The target is an ArsR/SmtB-family metalloregulator from the Bacillus cereus group; proteins of this family are transcription factors that typically let go of DNA when they bind metal ions. The sequence used here may be only one domain of the protein. The binder is a nanobody, numbered sequentially along the chain shown rather than by an antibody scheme. Everything said here about structure or binding was computed by structure prediction; none of it was measured.

Target sequence: MTTTKTISIETYEEKAEMLKLMGHPVRLKMLQGLINGPKNVSTIQSELDLPQSTISQHLGKLKSAKIVSSDRKGLEIFYQVRSADVKSLVDVLL

Starting nanobody: EVQLVESGGGLVQAGGSLRLSCVASGITIIGIQMAWYRQPPGNERDWVATIYDTNTLYADSVKGRFTVSRDNAKNTLYLQMNSLEPEDTATYYCWDYKAKIWGQGTLVTVSS

Here is the predicted structure of the unmutated complex.
């Protein structure tokens, strides 16, 4: 064997879950809009033209998978993508 | 109709300060998320700072050195840049999330 580098099974599981949760048309469009800076919910809603309940469900899935992070400022919640992996995937695919 | 005009860029030595302005016309900036972005030479456009109402957020690289603000009476967004570093060299743009437009940009060059 010419290499000593090994990637753990946990890493494969984490990346597979990330890809699985990214694999939705709405979530891909949402991520494309978020990789370049944070947005509050009303901005995301206006860009996607979807009901707020739908937006919240998708953001919830992305947040629970740690694909996006949130920052509460008073009554507003701002979401952003901090992962270079997510940015790279969106840039390649879109 | 809707137009953003950035100004205030220039050449400054490291450690210096500049204040950028972005004057909006054709749309009020009140109640709209606005942001500053920058594009370093030969690189992608990067997010710098966001303002919505009284809430502000900053990229880690500028936190504590840059301050975004606005003057509603003048329909103008500001970026106060202090303790400038050569890495801050870029063309700076304001972005209106509702109108989805960029300004022409203003070049900031920070020399060592």
């Amino acid at each position: 064997m010419t290499t000593t580098k090994t990637i753990s099974i946990e890493t494969y599981e984490e990346k597979a879950e990330m890809l699985k949760l990214m694999g939705h048309p709405v979530r891909l469009k949402m991520l494309q809009g978020l990789i370049n800076g944070p947005k509050n919910v009303s901005t995301i809603q206006s860009e996607l033209d979807l009901p707020q309940s739908t937006i919240s469900q998708h953001l919830g899935k992305l947040k629970s998978a740690k694909i996006v992070s949130s920052d509460r400022k008073g009554l507003e919640i701002f979401y952003q993508v901090r992962s270079a992996d997510v940015k790279s995937l969106v840039d390649v695919l879109l | 109709e809707v137009q953003l005009v950035e100004s205030g860029g220039g050449l400054v030595q490291a450690g210096g300060s500049l204040r950028l302005s972005c004057v909006a016309s054709g749309i009020t900036i009140i109640g709209i998320q606005m942001a500053w972005y920058r594009q370093p030479p030969g690189n992608e456009r990067d997010w710098v700072a966001t303002i919505y109402d009284t809430n502000t957020l900053y990229a880690d690289s500028v936190k504590g050195r840059f301050t975004v603000s606005r003057d509603n009476a003048k329909n103008t967004l500001y970026l106060q840049m202090n303790s400038l570093e050569p890495e801050d060299t870029a063309t700076y743009y304001c972005w209106d999330y509702k109108a989805k437009i960029w300004g022409q940009g203003t070049l900031v060059t920070v020399s060592s």

The target site combines a loop (Asn36 to Asn40), helical residues (Thr43, Ser46 and Glu47) and a strand region (Asp71, Lys73, Glu76, Phe78 and Gln80). It is mostly polar and carries both charges, with Phe78 and Pro38 as its main nonpolar surfaces.

In the starting model, the nanobody's Gln33 hydrogen-bonded to the backbone of target Pro38 and Asn40 and to Thr43, and packed on Lys39. Framework residues Tyr37 and Trp47 covered the loop from Asn36 to Pro38. In CDR2, Tyr52, Asn55 and Leu57 lay over the strand residues, while Tyr97 in CDR3 packed on Lys39 and Thr43. This design was the first baseline.

The first mutant carried tyrosine 52 to serine, in CDR2. Tyr52 had packed its large aromatic ring on target Glu76 and Phe78.

The mutant was predicted to bind better and became the baseline. Ser52 gave up the packing but gained a hydrogen bond to Glu76, and binder Asn55 gained one to the same residue. A likely reason is that a small hydroxyl side chain suits the acidic Glu76 better than a bulky ring does.

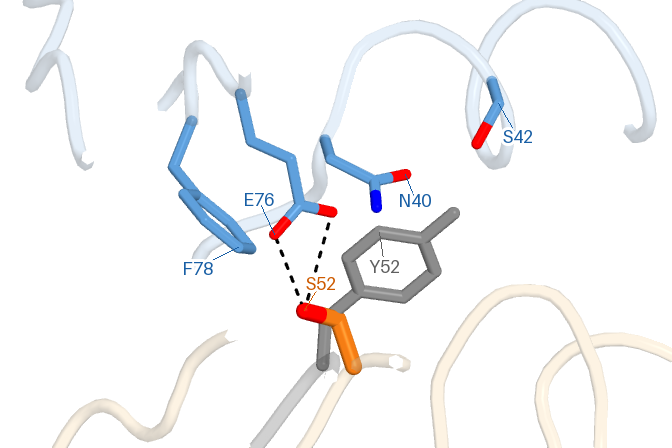
Close-up of tyrosine 52 to serine, with the old side chain gray, the new one orange and target residues Asn40, Ser42, Glu76 and Phe78 blue. These views use one predicted model apiece and draw its polar contacts as dashes; the text goes by what most predictions agree on, which may be fewer bonds.

The next swap was glutamine 33 to arginine, in CDR1. In the baseline, Gln33 hydrogen-bonded to the backbone of Pro38 and Asn40 and to Thr43, and packed on Lys39, Asn40 and Thr43.

This mutant ranked far lower, so the baseline stayed. The prediction gave no pose reliable enough to read new contacts from. Arginine is longer and positively charged, and it probably could not replace the neutral amide in a spot that also holds the target's Lys39.

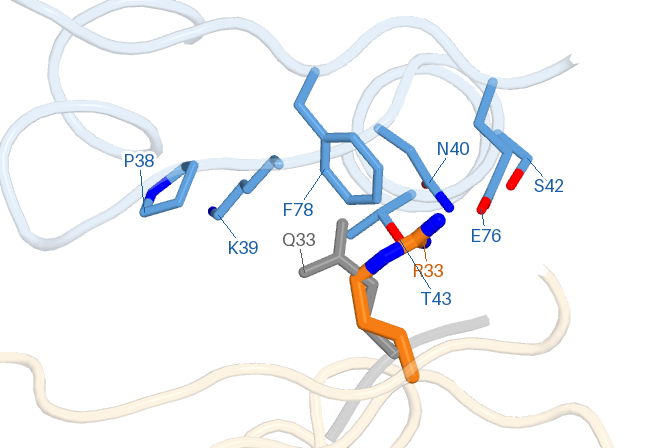
Glutamine 33 to arginine, laid onto the earlier design's pose, with target residues Pro38, Lys39, Asn40, Ser42, Thr43, Glu76 and Phe78.

Leucine 57 to isoleucine followed, at the far end of CDR2. Leu57 had packed on target Pro38, Lys73 and Phe78, giving the binder a nonpolar contact with the strand.

The mutant was expected to be a weaker binder, and the baseline was kept. No dependable pose came out, so the loss cannot be traced to particular contacts. The two side chains are equally greasy and equal in size, which suggests that the difference in their shape mattered.

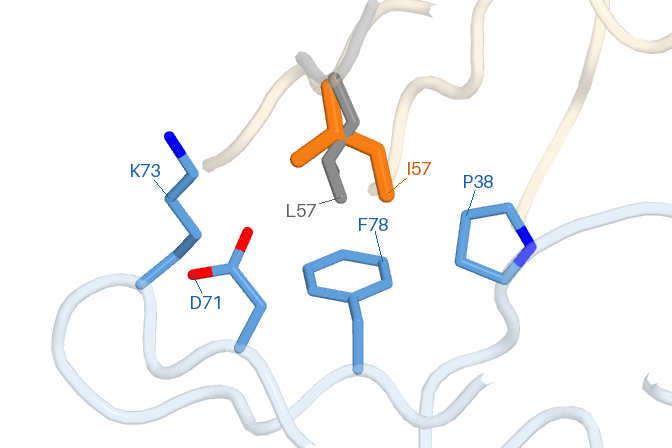
Close-up of leucine 57 to isoleucine, with target residues Pro38, Asp71, Lys73 and Phe78.

Another mutant changed glutamine 33 to glutamate. The baseline residue still made its hydrogen bonds to the Pro38 and Asn40 backbone and to Thr43, along with its packing on Lys39, Asn40 and Thr43.

It was predicted to bind much worse, and the baseline did not change. Again there was no trustworthy pose. Glutamate is almost the same size as glutamine but negatively charged, so the likely problem was the loss of the neutral amide rather than a poor fit in size.

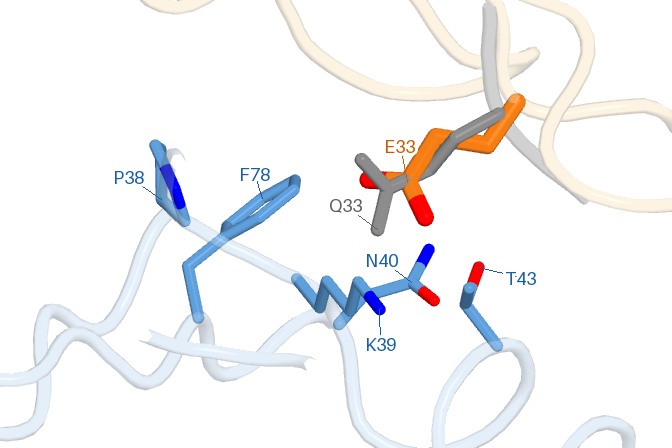
Glutamine 33 to glutamate, laid onto the earlier design's pose, with target residues Pro38, Lys39, Asn40, Thr43 and Phe78.

Threonine 50 to asparagine was tried at the start of CDR2. Thr50 sat at the edge of the interface, with only marginal contact to target Pro38 and Phe78.

The mutant ranked far lower, and the baseline was retained. The model offered no confident placement for Asn50. Such slight contacts do not account for so large a drop. One possibility is that the more polar amide was a poor neighbor for two nonpolar target residues.

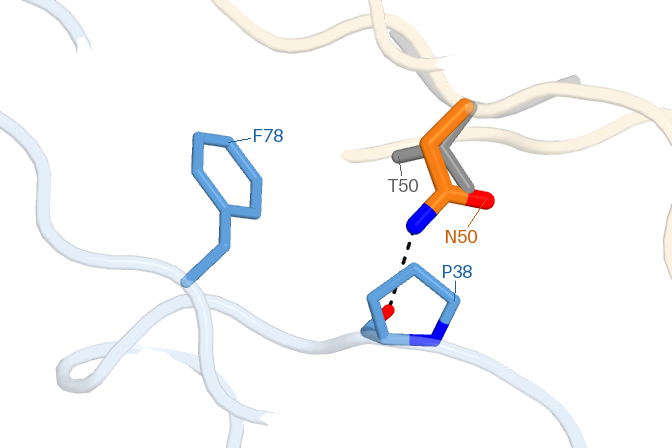
Close-up of threonine 50 to asparagine, with target residues Pro38 and Phe78.

A double mutant combined asparagine 55 to alanine in CDR2 with tyrosine 97 to glycine in CDR3. Asn55 had hydrogen-bonded to the Lys73 backbone and to Glu76, and packed on Lys73 and Phe78. Tyr97 had packed on Lys39 and Thr43.

The pair was predicted to bind better and became the new baseline. Ala55 kept the packing on Lys73 and Phe78 without the hydrogen bonds, and Gly97 only grazed Thr43. Nearby, binder Trp95 now packed on Lys39, Lys100 on Glu47 and Gln33 on Phe78, though Gln33 no longer packed on Thr43. Removing the Tyr97 ring may have made room for Trp95, but this mutant could not show how much each swap contributed.

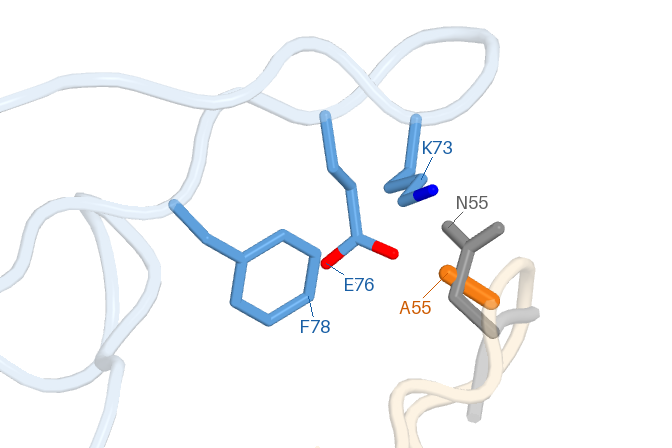
Close-up of asparagine 55 to alanine from the double mutant, with target residues Lys73, Glu76 and Phe78.

Lysine 100 to glutamine came next, in CDR3. Lys100 had hydrogen-bonded to the backbone of target Ser46 and packed on Glu47, an acidic residue that would seem to suit a positive charge.

Even so, the mutant ranked higher and was carried forward as the baseline. Gln100 kept the packing on Glu47 but lost the hydrogen bond to Ser46. The contacts do not explain the gain; they show only that a neutral polar side chain could hold this place.

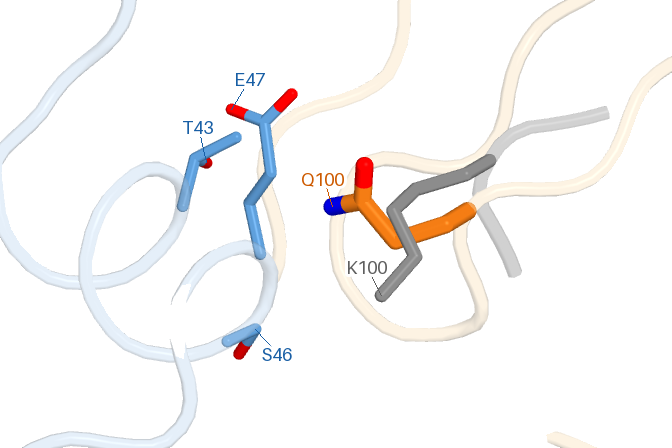
Close-up of lysine 100 to glutamine, with target residues Thr43, Ser46 and Glu47.

The next mutant had serine 52 to phenylalanine. Ser52 was supplying its hydrogen bond to target Glu76.

It was expected to be a much weaker binder, so the baseline stood. Phe52 packed on Asn40, Glu76 and Phe78, yet the hydrogen bond was gone, and Gln33 no longer packed on Asn40. The extra aromatic contact probably did not make up for placing a bulky nonpolar group against a charged residue.

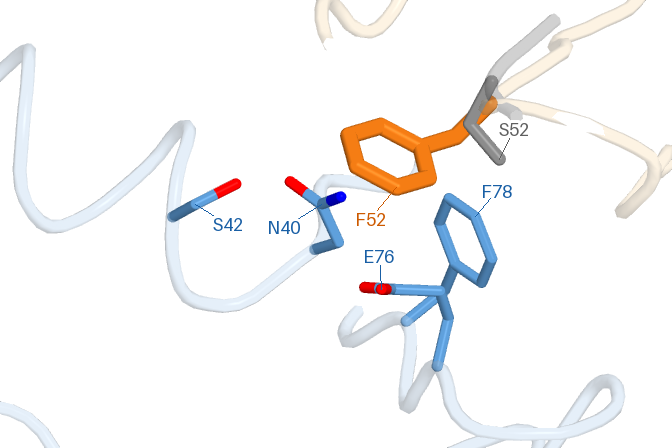
Close-up of serine 52 to phenylalanine, with target residues Asn40, Ser42, Glu76 and Phe78.

Tryptophan 95 to leucine altered CDR3. In the baseline, Trp95 packed its broad ring system on Lys39 and Thr43.

The prediction was much worse binding, and the swap was not kept. Leu95 held no lasting contact with the target, and Gln33 lost its packing on Phe78. Leucine is smaller and has no aromatic surface, so it probably could not cover the same area.

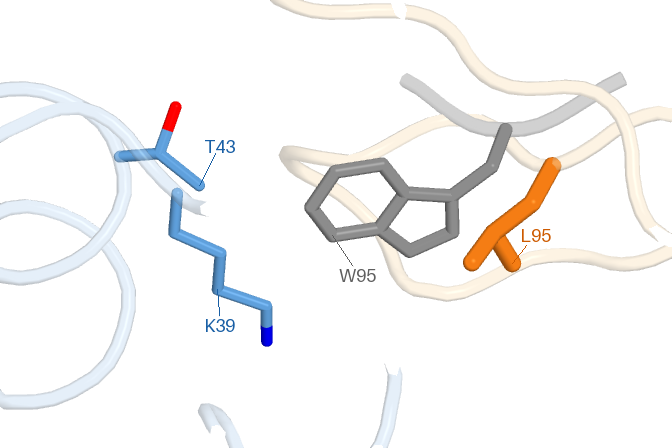
Close-up of tryptophan 95 to leucine, with target residues Lys39 and Thr43.

Aspartate 53 to glutamate was a conservative swap in CDR2, keeping the negative charge on a slightly longer side chain. Asp53 made only faint contact with target Glu76.

The mutant ranked level with the baseline, which was left as it was. Glu53 touched Glu76 just as faintly. Around it, Ser52 packed on Phe78, and Thr54 packed on Leu75 and hydrogen-bonded to its backbone, while Gln33 lost its contact with Phe78. The residue probably sat too far out to matter much.

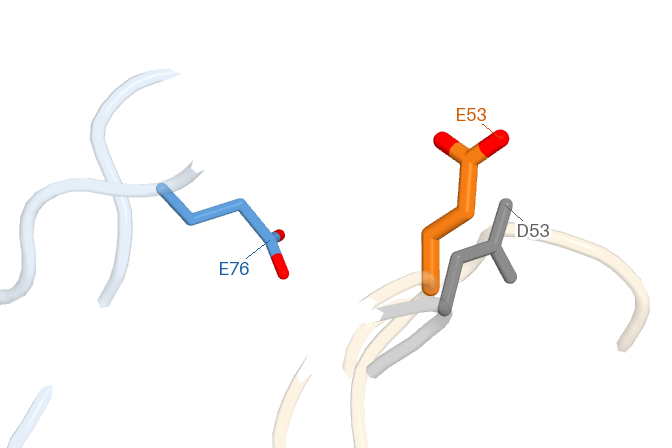
Close-up of aspartate 53 to glutamate, with target residue Glu76.

Aspartate 53 to alanine removed the charge at the same position, where the baseline side chain had the same faint contact with Glu76.

This mutant, too, was predicted to bind about as well as the baseline, and it was not carried forward. Ala53 stayed at the margin of Glu76. Ser52 gained packing on Phe78 and the Thr54 backbone hydrogen-bonded to Glu76, but Gln33 again lost Phe78. Neither the charge nor the length of residue 53 seemed to count for much.

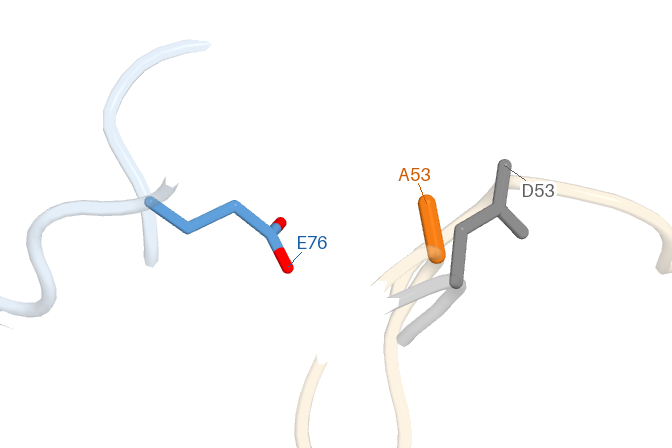
Close-up of aspartate 53 to alanine, with target residue Glu76.

Glycine 97 to tyrosine put the original aromatic residue back into CDR3, now beside Ala55 and Gln100. Gly97 had only brushed target Thr43 and Ser46.

The mutant ranked far lower, and the baseline kept Gly97. Tyr97 packed on Lys39 and Thr43, but Trp95 lost its packing on both, and Gln100 came away from Glu47. The likely reason is crowding: the large ring took the surface that Trp95 had been using.

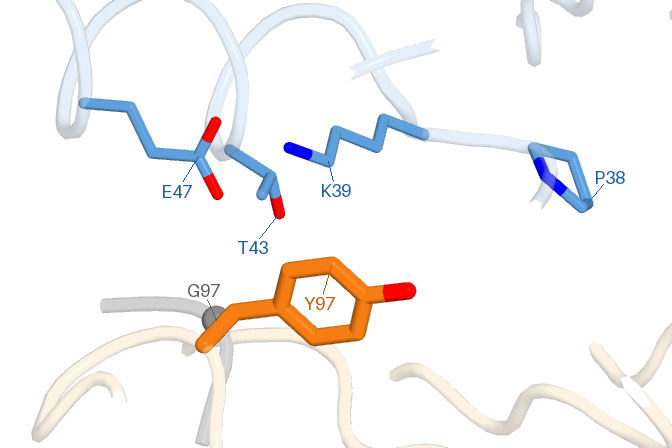
Close-up of glycine 97 to tyrosine, with target residues Pro38, Lys39, Thr43 and Glu47.

Glutamine 33 to tyrosine tested an aromatic residue in CDR1. Gln33 still hydrogen-bonded to the backbone of Pro38 and Asn40 and to Thr43, and packed on Lys39, Asn40, Thr43 and Phe78.

The mutant was predicted to bind much worse, leaving the baseline in place. The whole binding pose shifted, and Tyr33 made no steady contact with the target. Tyrosine is bulkier and lacks the amide, so it probably could not keep up glutamine's set of polar contacts.

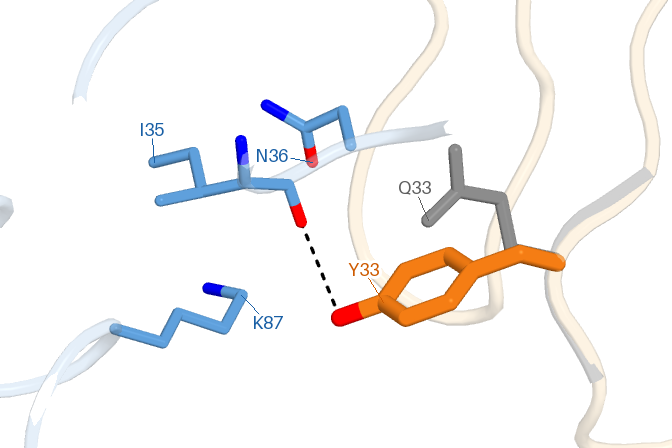
Glutamine 33 to tyrosine, with the old binder laid onto the new pose and target residues Ile35, Asn36 and Lys87.

Another double mutant joined threonine 28 to serine in CDR1 with serine 52 to phenylalanine in CDR2. Thr28 had no steady contact with the target, while Ser52 hydrogen-bonded to Glu76.

The pair was expected to be a far weaker binder, and the baseline remained. Ser28 still made no steady contact. Phe52 packed on Glu76 and Phe78 without the hydrogen bond, Thr54 lost its own bond to Glu76, and Gln33 lost its packing on Asn40. Leu57 gained contact with Asp71. The result matches the earlier Phe52 mutant, though the effect of Ser28 cannot be separated.

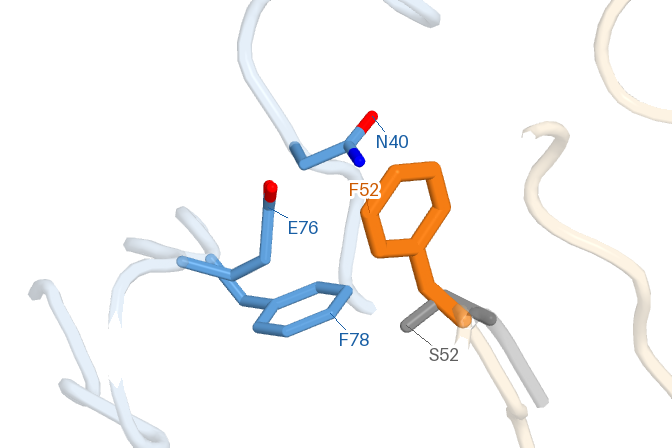
Close-up of serine 52 to phenylalanine from the double mutant, with target residues Asn40, Glu76 and Phe78.

Leucine 57 to proline brought a rigid residue into CDR2. Leu57 was packing on target Lys73 and Phe78.

It ranked far lower, and the swap was dropped. Pro57 packed on Pro38 instead, and Gln33 lost its packing on Lys39, Asn40 and Phe78, although Thr54 gained contact with Glu76. Proline is smaller and stiffer than leucine, which probably cost the nonpolar contact with the strand.

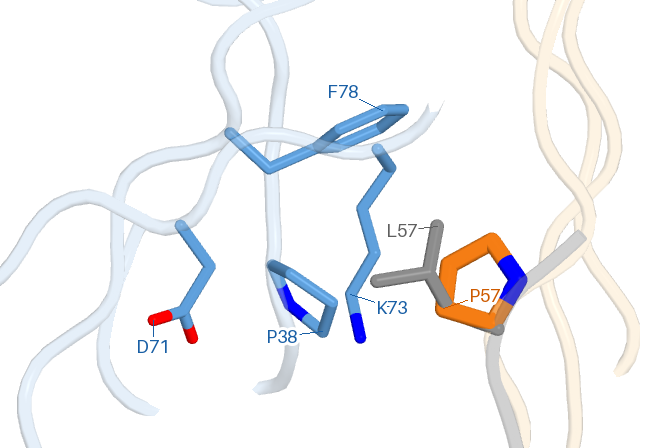
Close-up of leucine 57 to proline, with target residues Pro38, Asp71, Lys73 and Phe78.

Glutamine 33 to lysine placed a flexible positive charge in CDR1. Gln33 had its full set of contacts: hydrogen bonds to the Pro38 and Asn40 backbone and to Thr43, and packing on Lys39, Asn40, Thr43 and Phe78.

The mutant was predicted to bind far worse, and the baseline was unchanged. No reliable pose was available to show where Lys33 went. As with arginine, a positive charge near Lys39 was probably a poor substitute for a neutral amide.

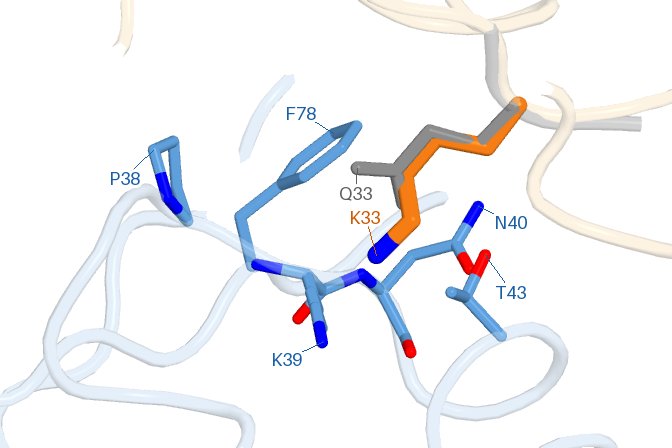
Glutamine 33 to lysine, laid onto the earlier design's pose, with target residues Pro38, Lys39, Asn40, Thr43 and Phe78.

The best design overall was therefore the baseline set by lysine 100 to glutamine, which carried Ser52, Ala55, Gly97 and Gln100. It was predicted to bind far better than the starting nanobody, with moderate confidence in its modelled interface.

Best design: EVQLVESGGGLVQAGGSLRLSCVASGITIIGIQMAWYRQPPGNERDWVATISDTATLYADSVKGRFTVSRDNAKNTLYLQMNSLEPEDTATYYCWDGKAQIWGQGTLVTVSS

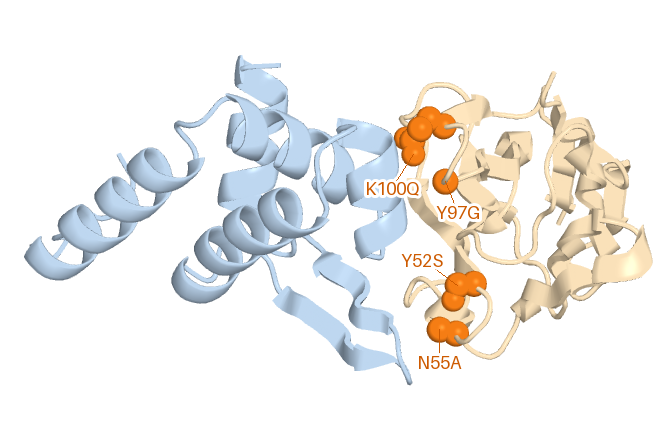
The whole final complex, with the target pale blue, the binder pale orange and the side chains that differ from the start shown as orange spheres.

For this target, the predictions favor a neutral, amide-bearing glutamine at position 33, where it can hydrogen-bond to the Pro38 and Asn40 backbone and to Thr43. Arginine, lysine, glutamate and tyrosine all fared far worse there. Position 52 wants a small polar residue facing Glu76, as serine was favored over both tyrosine and phenylalanine. Position 57 wants leucine against Lys73 and Phe78; isoleucine was worse and proline much worse.

In CDR3, the predictions favor a broad aromatic residue at 95, over Lys39 and Thr43, with glycine at 97 to leave it room. Glutamine was preferred to lysine at 100, for reasons the contacts leave open. Alanine at 55 was acceptable alongside Gly97, but its own effect was never isolated. Threonine 50 is best left alone despite its slight contact, while position 53 tolerated both changes tried. Framework residues Tyr37, Arg45 and Trp47 also line the target loop in the final model, but none was varied, so their importance remains untested.

The main things to avoid are charge at position 33, bulk at 52 and 97, and the loss of the nonpolar side chains at 57 and 95.